The target is a YprB ribonuclease H-like domain-containing protein, or possibly one domain of it.

Target sequence: MPKVLFFDIETAPNLSYVWGQWQQDVIEHVTEWYIICFSYKWEHEKKTHVVSLDDFDLYNEDPENDFDVVYKLWQLLDEADIVIGHNSDAFDIKKANARFVYHNFGPTTHYQTVDTLKIARKYFKFNSNRLGHLGEHLGLGGKEVTGGFQTWAGCMKGEAKAWATMKKYAKQDVDLLVDVYERLRPWATNHPNRNVIDSTSRSCPTCGSDRLQKRGVRRTRTMSYQTYQCQRCRSYCRERLTNTSARPDFV

The starting design is a 64-residue minibinder: MYLSLTDPDSEDDDKPKMTVDPDGDIVFNADMSPAMTYTINRALEKGILEYDDDGKLKLKKPLQ

A model of the two together, with the target as the first chain:
């Protein structure tokens, strides 16, 4: 079975002195961005995990040093066959790679990616493709905590409170990611083929279920295909008919 | 002089997520997030930010 990893990264923003309120010309960098924590879930496991700076002894000595968090992330990505995230191809994976090279790690082994933002953009027309909006729109939950600055000021007064809040949202974001992925994946016709990864032949290429129902024959200009629908994830797949009597010489 | 928090993903013309001016005025261009909370706490601990007597967040002093 392929190892499928869901993940989401939280980063500290750049902190800088600037000339004006809206001016981006930097007077002085205080801190460059880094990874505060990430959350992940293996598809075959029930538990969602959070790995954060405060989990490691290094935090007591150098609280902005993300080496241990980045190393754990490297190990997970090196193990995965398929990596799933929201906007992850453009941001989370690139952020991870930037910290890998910064900490002098080599690249991980290759993995295939699924980006739920790309699925939403390619196959649907939602008013917003933000993960929280998709969750609310589809009835899957997952709104961020909202409130005025004074509500957040109360939360900010304790570092332990800030960590607890961050871990809570990190878990919620990955759990929501899983639910959104499962709702959208039947339309993702370019989804990685699990049968290629684990060398199986008669399973759903999208979810790995062996419950496939025939749904008729589809003919293109060049080929005939037996169509199936997966009874677990409802995605469609097809097999080329091997009887070549219907395969024309000219197309 | 202002303090600015920017996402590593920001375009050149994107507004900062948060700014704090010397008078302690705060402008948010994104919803408050756990990462912003963490970073503000780090800035408080570093002595870059402080709370005034009214509980308002202010720059303590600029760097050189």
């Amino acid at each position: 079975m392929p190892k499928v990893l869901f993940f989401d990264i939280e980063t500290a923003p750049n902190l800088s002195y600037v000339w004006g309120q809206w001016q981006q010309d930097v007077i002085e960098h205080v801190t460059e961005w880094y990874i505060i924590c990430f959350s992940y879930k293996w598809e075959h496991e029930k538990k969602t995990h959070v790995v954060s700076l405060d989990d490691f002894d290094l935090y007591n000595e150098d609280p902005e040093n993300d080496f241990d968090v980045v190393y754990k992330l490297w190990q997970l990505l090196d193990e995965a066959d398929i990596v799933i995230g929201h906007n992850s191809d453009a941001f989370d994976i690139k952020k991870a790679n930037a910290r890998f090279v910064y900490h002098n790690f080599g690249p991980t082994t290759h993995y295939q990616t699924v980006d739920t933002l790309k699925i939403a953009r390619k196959y649907f027309k939602f008013n917003s493709n933000r993960l929280g909006h998709l969750g609310e729109h589809l009835g899957l939950g997952g709104k961020e905590v909202t409130g005025g600055f004074q509500t957040w000021a109360g939360c900010m007064k304790g570092e332990a409170k800030a960590w607890a809040t961050m871990k809570k949202y990190a878990k919620q974001d990955v759990d929501l990611l899983v639910d959104v992925y499962e709702r959208l994946r039947p339309w993702a016709t370019n989804h990685p083929n699990r049968n290629v990864i684990d060398s199986t032949s008669r399973s759903c290429p999208t979810c790995g279920s062996d419950r496939l129902q025939k749904r008729g024959v589809r003919r293109t200009r060049t080929m005939s295909y037996q169509t199936y629908q997966c009874q677990r994830c409802r995605s469609y797949c097809r097999e080329r008919l091997t009887n070549t009597s219907a395969r024309p010489d000219f197309v | 002089m202002y303090l600015s928090l920017t996402d590593p993903d920001s375009e050149d013309d994107d507004k900062p997520k948060m700014t704090v001016d010397p008078d302690g005025d705060i402008v948010f261009n994104a919803d408050m997030s756990p990462a912003m909370t963490y970073t503000i706490n780090r800035a408080l601990e570093k002595g870059i930010l402080e709370y005034d007597d009214d509980g308002k967040l202010k720059l303590k002093k600029p760097l050189q």

The site on the target includes an exposed strand from Asn14 to Val18 and the following loop, which carries Gln21, Trp22 and Gln24. Alongside lies a largely hydrophobic surface formed by Ile36, Phe149, Trp152, Met156, Trp163 and Met166, with the acidic Glu10 and Glu64 nearby. All structures and outcomes here are computed rather than measured, with each effect drawn from a comparison of predicted interfaces.

With p.Leu3Ala, p.Asp31His and p.Leu57Lys installed, the binder is predicted to be far inferior to the starting design. Binder Leu3 originally rests against target Leu15 and Tyr17, and binder Leu57 against target Phe149, while Asp31 has no stable partner. The variant cannot be placed reliably, perhaps because it shrinks one hydrophobic side chain and charges another.

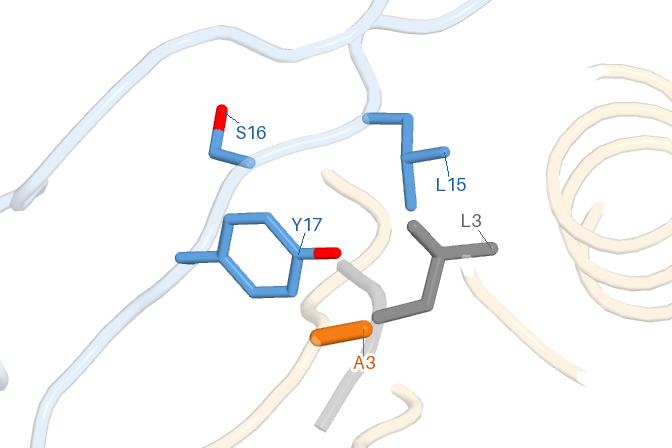
Binder p.Leu3Ala is shown with the old side chain in gray, the new one in orange, and target Leu15, Ser16 and Tyr17 in blue. Dashes in these pictures mark polar contacts in a single prediction; the discussion ignores those that don't recur across predictions.

The pair p.Asp31Glu and p.Tyr38Trp makes the starting design bind better in the prediction, and both are carried forward. On the binder helix, Tyr38 contacts target Tyr34, Ile36, Trp163 and Met166 and hydrogen-bonds to the Pro63 backbone. Trp38 gives up that bond and settles among target Ile36, Tyr59, Ala162 and Trp163. Its larger ring plausibly fills this pocket better, since binder position 31 stays disengaged, although neither substitution is tested alone.

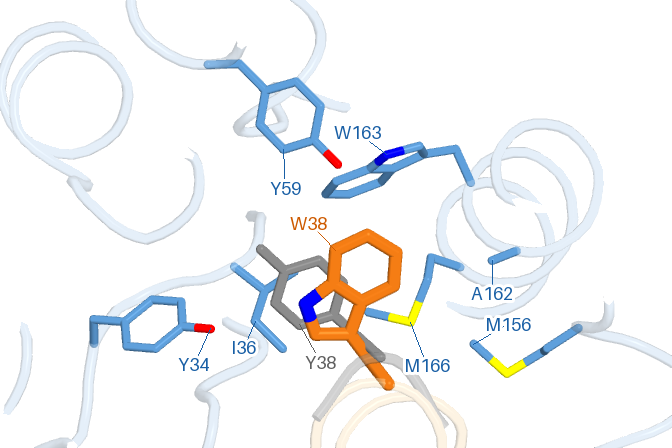
Binder p.Tyr38Trp is shown among target Tyr34, Ile36, Tyr59, Trp163 and Met166.

The predicted binding call for p.Asp12Glu, p.Val27Ile and p.Thr37Ala is a loss against the best design so far. Binder Glu12 only grazes target Gln24, and Ile27 keeps target Gln21 but loses Trp22. On the helix, Ala37 trades target Trp152 and Met156 for Cys155. Binder Phe28 and Met32 also let go of target Phe149, so thinner aromatic packing may be the cost.

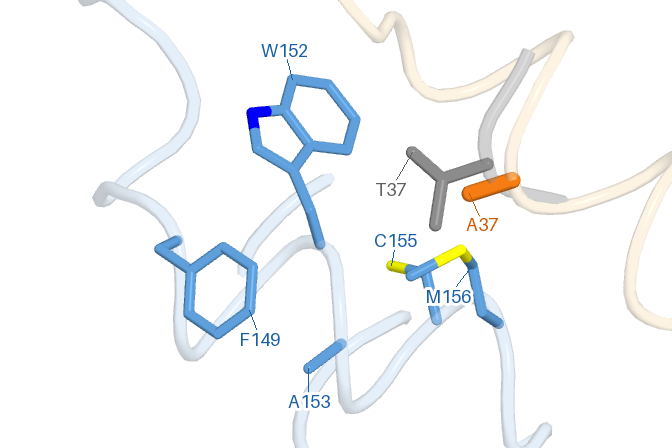
Binder p.Thr37Ala appears beside target Phe149, Trp152, Cys155 and Met156.

With p.Phe28Asp and p.Pro34Tyr installed, the binder is expected to prove far inferior. In a binder strand, Asp28 loses the contact that phenylalanine makes with target Phe149. On the helix, Tyr34 reaches target Ile36, Cys37 and Trp163 but leaves Trp152 and Met156. Binder Met32 also parts from Phe149, suggesting that the new packing does not repay what is lost.

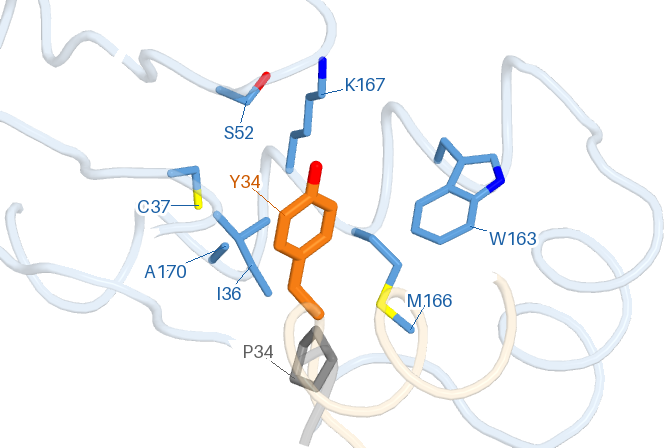
Binder p.Pro34Tyr is drawn with target Ile36, Cys37, Trp163, Met166 and Lys167.

Together, p.Lys15Arg, p.Lys17Leu and p.Ala35Glu improve modelled binding, giving a new best design so far. Binder Arg15 stays against target Trp22, while Leu17 turns a glancing contact with target Pro13 into nonpolar packing. Binder Glu35 reaches target Glu10, Thr11 and Ile36, which alanine only skims. The closer fit may outweigh the repulsion expected between the neighbouring glutamates.

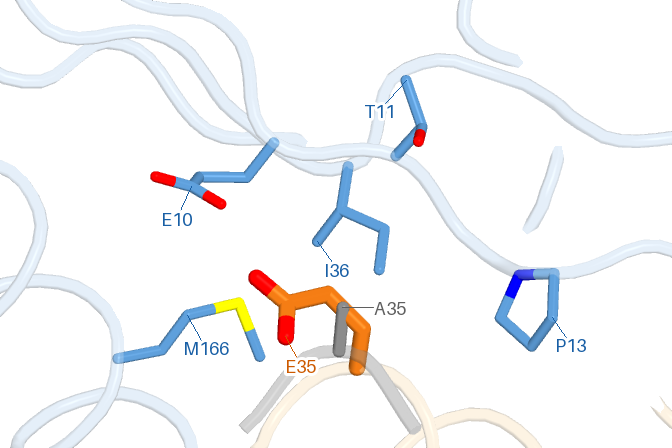
Binder p.Ala35Glu is shown near target Glu10, Thr11, Pro13 and Ile36.

For p.Tyr2Thr, p.Ser4Ala, p.Thr19Lys and p.Val27Phe, the computed binding call is a loss. Binder positions 2 and 4 retain their backbone hydrogen bonds to the target strand, but threonine cannot cover target Trp19, Gly20 and Gln21 as the tyrosine ring does. Binder Lys19 and Phe27 also engage Gln21 less than their predecessors. A looser hold on this target loop is a likely explanation.

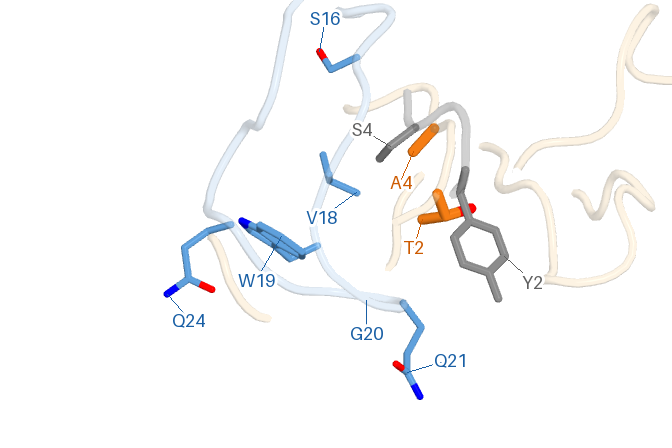
Binder p.Tyr2Thr and p.Ser4Ala appear with target Ser16, Val18, Trp19, Gly20 and Gln21.

Carrying p.Met1Arg, p.Arg15Phe, p.Met32Glu and p.Arg42Tyr, the binder is predicted to be far inferior, and no dependable complex emerges. Beforehand, binder Met1 lies on target Tyr17 and Ile27, and Met32 on target Phe149 and Trp152, surfaces that probably suit a charge poorly. Replacing the binder arginines that meet target Trp22 and Glu64 may add to the damage.

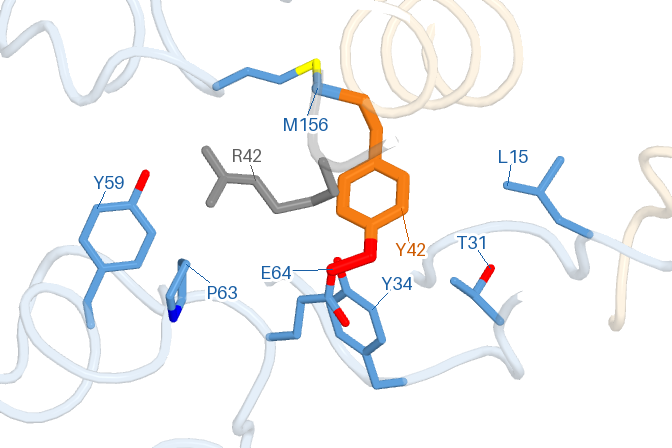
Binder p.Arg42Tyr is drawn near target Tyr59, Pro63 and Glu64.

The set p.Leu3Gly, p.Ser4Thr, p.Pro8Asp and p.Arg15Leu makes predicted binding far worse and leaves the binder's placement uncertain. The original residues meet target Leu15 and Tyr17, Val18, Trp33, and Trp22, respectively. Glycine removes a packing side chain and tends to loosen a strand, while aspartate is a poor substitute for proline against an aromatic ring. Either could contribute.

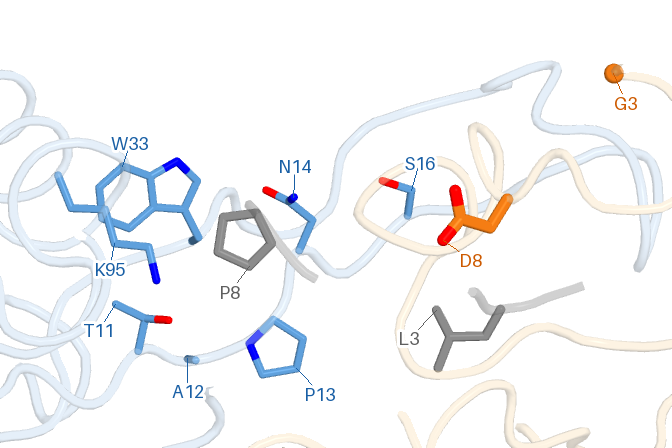
Binder p.Pro8Asp and p.Leu3Gly are overlaid on the earlier design's pose, with target Pro13, Ser16, Trp33 and Lys95.

The modelled binding call for p.Leu5Phe, p.Glu35Val, p.Arg42Met and p.Ala43Leu is a large loss. Binder Phe5 keeps target Pro13 and Leu15, but Val35 drops target Thr11 and Ile36, and Met42 scarcely reaches target Glu64. Binder Leu43 now presses on target Leu15 as binder Leu3 leaves it, and Thr6 loses a hydrogen bond to target Asn14. The added bulk may be crowding the paired strands.

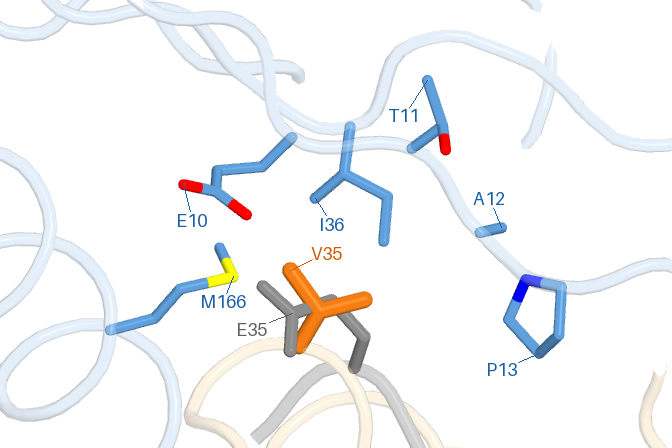
Binder p.Glu35Val is shown with target Glu10, Thr11, Pro13 and Ile36.

With p.Leu3Met and p.Glu35Asp installed, the binder is expected to be far inferior. Binder Met3 still meets target Leu15 and Tyr17. The shorter Asp35 exchanges packing on target Glu10, Thr11 and Ile36 for Pro13, yet remains near the Glu10 charge. It may keep the repulsion without the compensating fit, though losing leucine's branched shape could also matter.

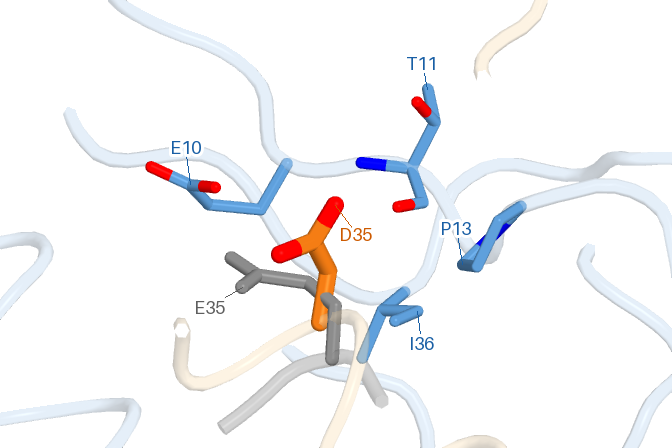
Binder p.Glu35Asp appears beside target Glu10, Thr11, Pro13 and Ile36.

Introducing p.Asp7Gly, p.Phe28Met and p.Ile40Thr makes the design bind worse in the prediction. Binder position 7 remains marginal near target Asn14. Binder Phe28 and Ile40 have no stable target partner at this stage, whereas Met28 brushes target Phe149 and Thr40 rests on it. These contacts do not explain the decline.

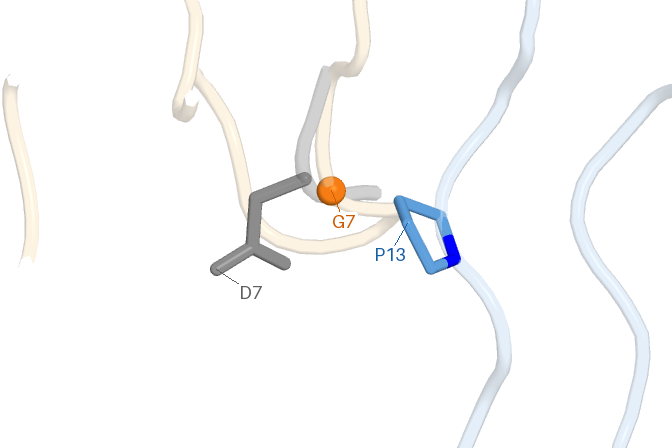
Binder p.Asp7Gly is drawn with target Pro13.

The predicted binding call for p.Leu5Asp and p.Leu59Val is a large loss, with no trustworthy bound arrangement. Binder Leu5 covers target Pro13 and Leu15 from the first strand, while Leu59 only skims target Tyr17. Putting a carboxylate against that nonpolar patch seems the likelier problem.

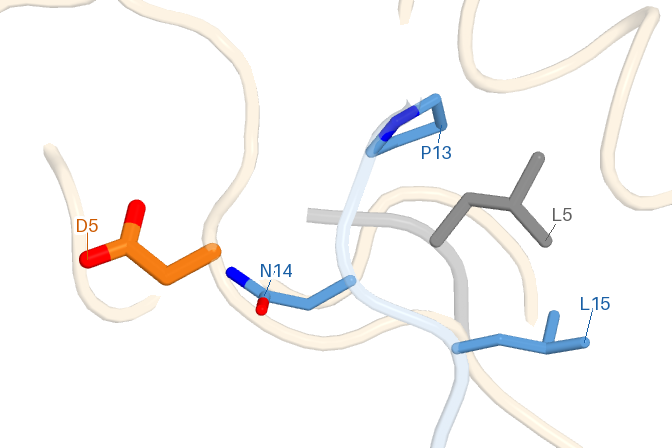
Binder p.Leu5Asp is overlaid on the earlier design's pose beside target Pro13, Asn14 and Leu15.

With p.Ser4Ala, p.Ser10Ala, p.Asp12Glu and p.Thr37Ala installed, the binder is predicted to be superior and becomes the best design so far. Binder Ala4 preserves the backbone bond to target Ser16 and packing on Val18, while Ala37 eases off target Met156. The main change surrounds target Gln24: binder Asp7, Glu12 and Asp14 gain backbone hydrogen bonds with it, Thr6 packs against it, and Ala10 grazes it. This suggests a better-seated loop. Three of these substitutions also occur in earlier losing designs, so their value may depend on their company.

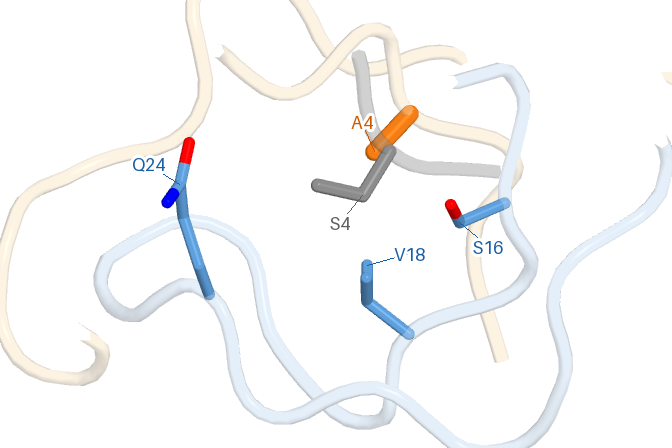
Binder p.Ser4Ala is shown with target Ser16, Val18 and Gln24.

The combination p.Pro8Lys, p.Arg42Val and p.Leu59Ile makes computed binding far worse. Binder Lys8 loses proline's contact with target Trp33. Val42 still meets target Glu64 but lacks arginine's reach to Pro63 and its salt bridge to Glu159. Binder position 59 remains peripheral, so the loop and helix changes probably matter most.

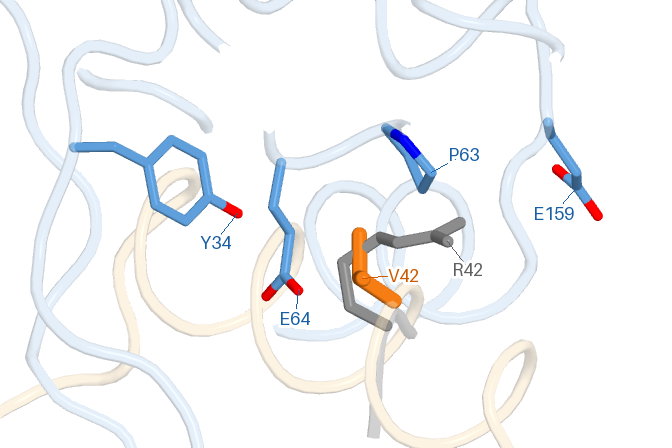
Binder p.Arg42Val appears with target Tyr34, Pro63, Glu64 and Glu159.

For p.Leu3His, p.Asp7Asn, p.Asp9Gly and p.Arg15Ile, the expected binding call is a large loss. No reliable complex is found, so only the former contacts offer clues. Histidine brings polarity to the patch at target Leu15 and Tyr17, and glycine removes the side chain that lies on target Phe91 and pairs with Lys95. The holds of binder Asp7 and Arg15 on target Gln24 and Trp22 may suffer too.

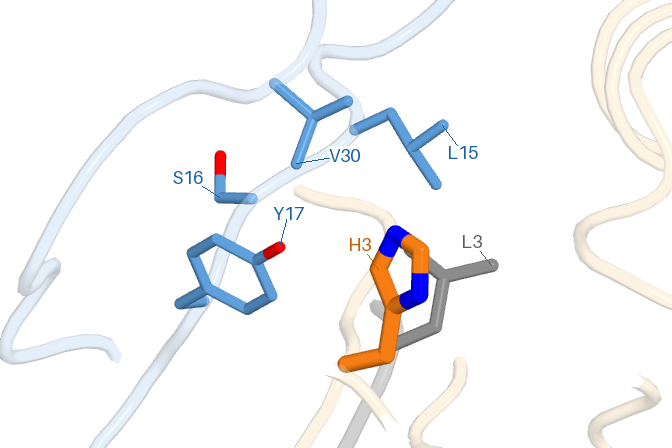
Binder p.Leu3His is drawn beside target Leu15, Ser16, Tyr17 and Val30.

With p.Pro8Gln and p.Pro34Phe in place, the binder is predicted to be inferior. Binder Gln8 stays on target Trp33 and adds hydrogen bonds to it and Lys95, while Phe34 extends to target Glu10, Ile36, Cys37 and Trp163. However, binder Asp7 and Asp14 lose their backbone bonds to target Gln24. The rigidity of the prolines may be worth more than the added contacts.

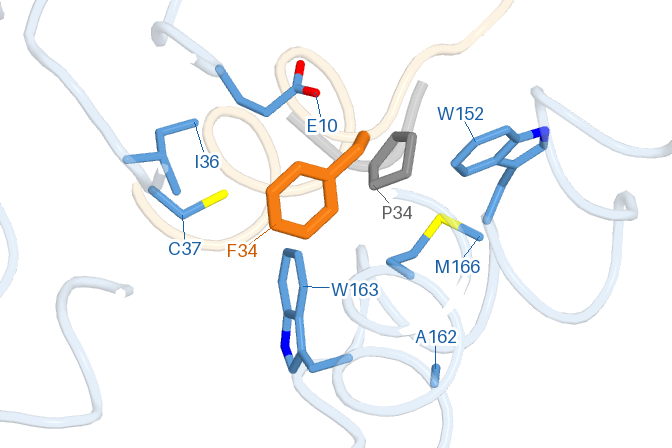
Binder p.Pro34Phe is shown among target Glu10, Ile36, Cys37, Trp163 and Met166.

The substitutions p.Glu11Asp, p.Val20Ser, p.Val27Glu and p.Tyr51Phe make modelled binding better, and all are kept. Binder Ser20 gains a backbone hydrogen bond to target Gln21, where valine has no stable contact. The other changed residues stay at the fringe, near target Gln24, Gln21 and Lys157. Elsewhere, binder Thr6 bonds to target Ser16, Asn41 bonds to the target Met156 backbone, and Trp38 reaches target Leu53. The benefit may come from the whole binder settling differently.

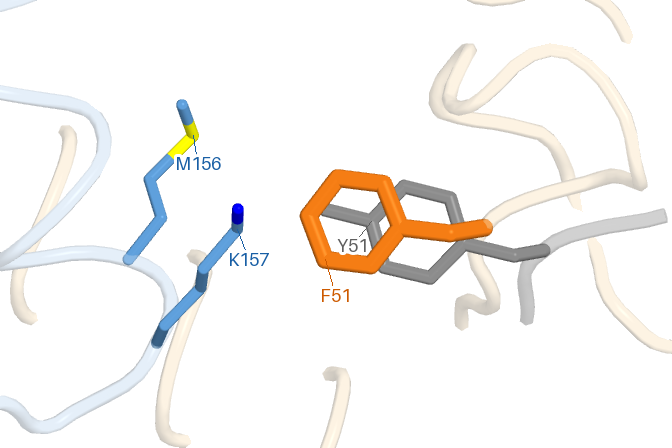
Binder p.Tyr51Phe appears near target Met156 and Lys157.

The predicted binding call for p.Leu3Tyr, p.Arg42Lys and p.Leu63Phe is a large loss. Binder Tyr3 gains a hydrogen bond to target Tyr17 but leaves Leu15, and Lys42 retains target Glu64 but loses Pro63. Binder Phe63 meets target Tyr17 as leucine does. The lost packing suggests that side-chain shape matters even where charge is preserved or a hydrogen bond is added.

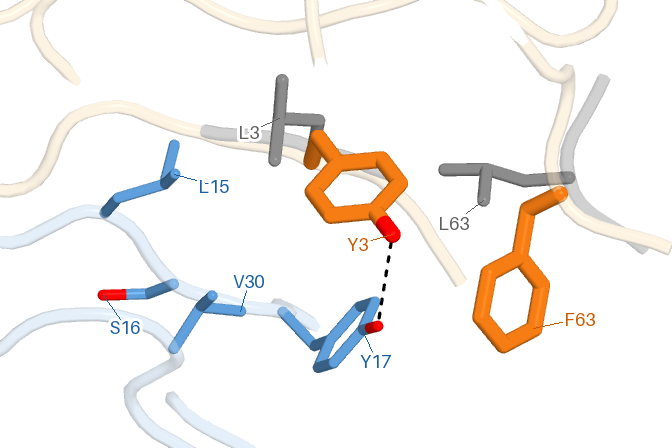
Binder p.Leu3Tyr and p.Leu63Phe are drawn with target Leu15, Ser16, Tyr17 and Val30.

The best design overall is the one completed by p.Glu11Asp, p.Val20Ser, p.Val27Glu and p.Tyr51Phe. It also carries p.Ser4Ala, p.Ser10Ala, p.Asp12Glu, p.Lys15Arg, p.Lys17Leu, p.Asp31Glu, p.Ala35Glu, p.Thr37Ala and p.Tyr38Trp. Its interface is modelled with confidence, and it is predicted to bind far better than the start.

Final sequence: MYLALTDPDADEDDRPLMTSDPDGDIEFNAEMSPEMAWTINRALEKGILEFDDDGKLKLKKPLQ

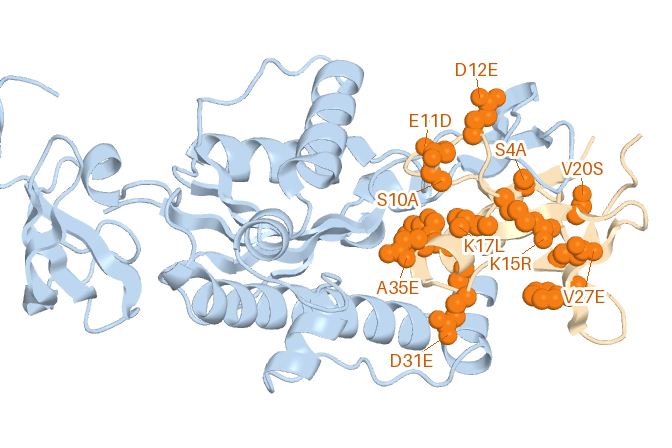
The final complex shows the target in pale blue and the binder in pale orange, with side chains that differ from the start as orange spheres.

The predictions favor a binder whose first strand pairs with target Asn14, Ser16 and Val18, with an aromatic ring at binder position 2, a small residue at 4, and leucines at 3 and 5 over target Pro13, Leu15 and Tyr17. In the following loop they favor Pro8 against target Trp33, Asp9 paired with target Lys95, Arg15 on target Trp22, and a backbone free to hydrogen-bond with target Gln24. Binder Leu17 adds nonpolar cover for target Pro13.

In and beside the binder helix, the favored arrangement has Met32 on target Phe149 and Trp152, a compact Pro34, and Trp38 in the pocket of target Ile36, Leu53, Tyr59 and Trp163. Binder Glu35 supplies the length to reach target Thr11 and Ile36, and Arg42 spans target Pro63 and Glu64.

The predictions discourage charges on the hydrophobic patches, aromatic bulk at binder position 34, valine or aspartate at 35, and the tested replacements of Leu3, Leu5, Pro8 and Arg42. Because every design changes several residues together, each preference for a single position remains an inference.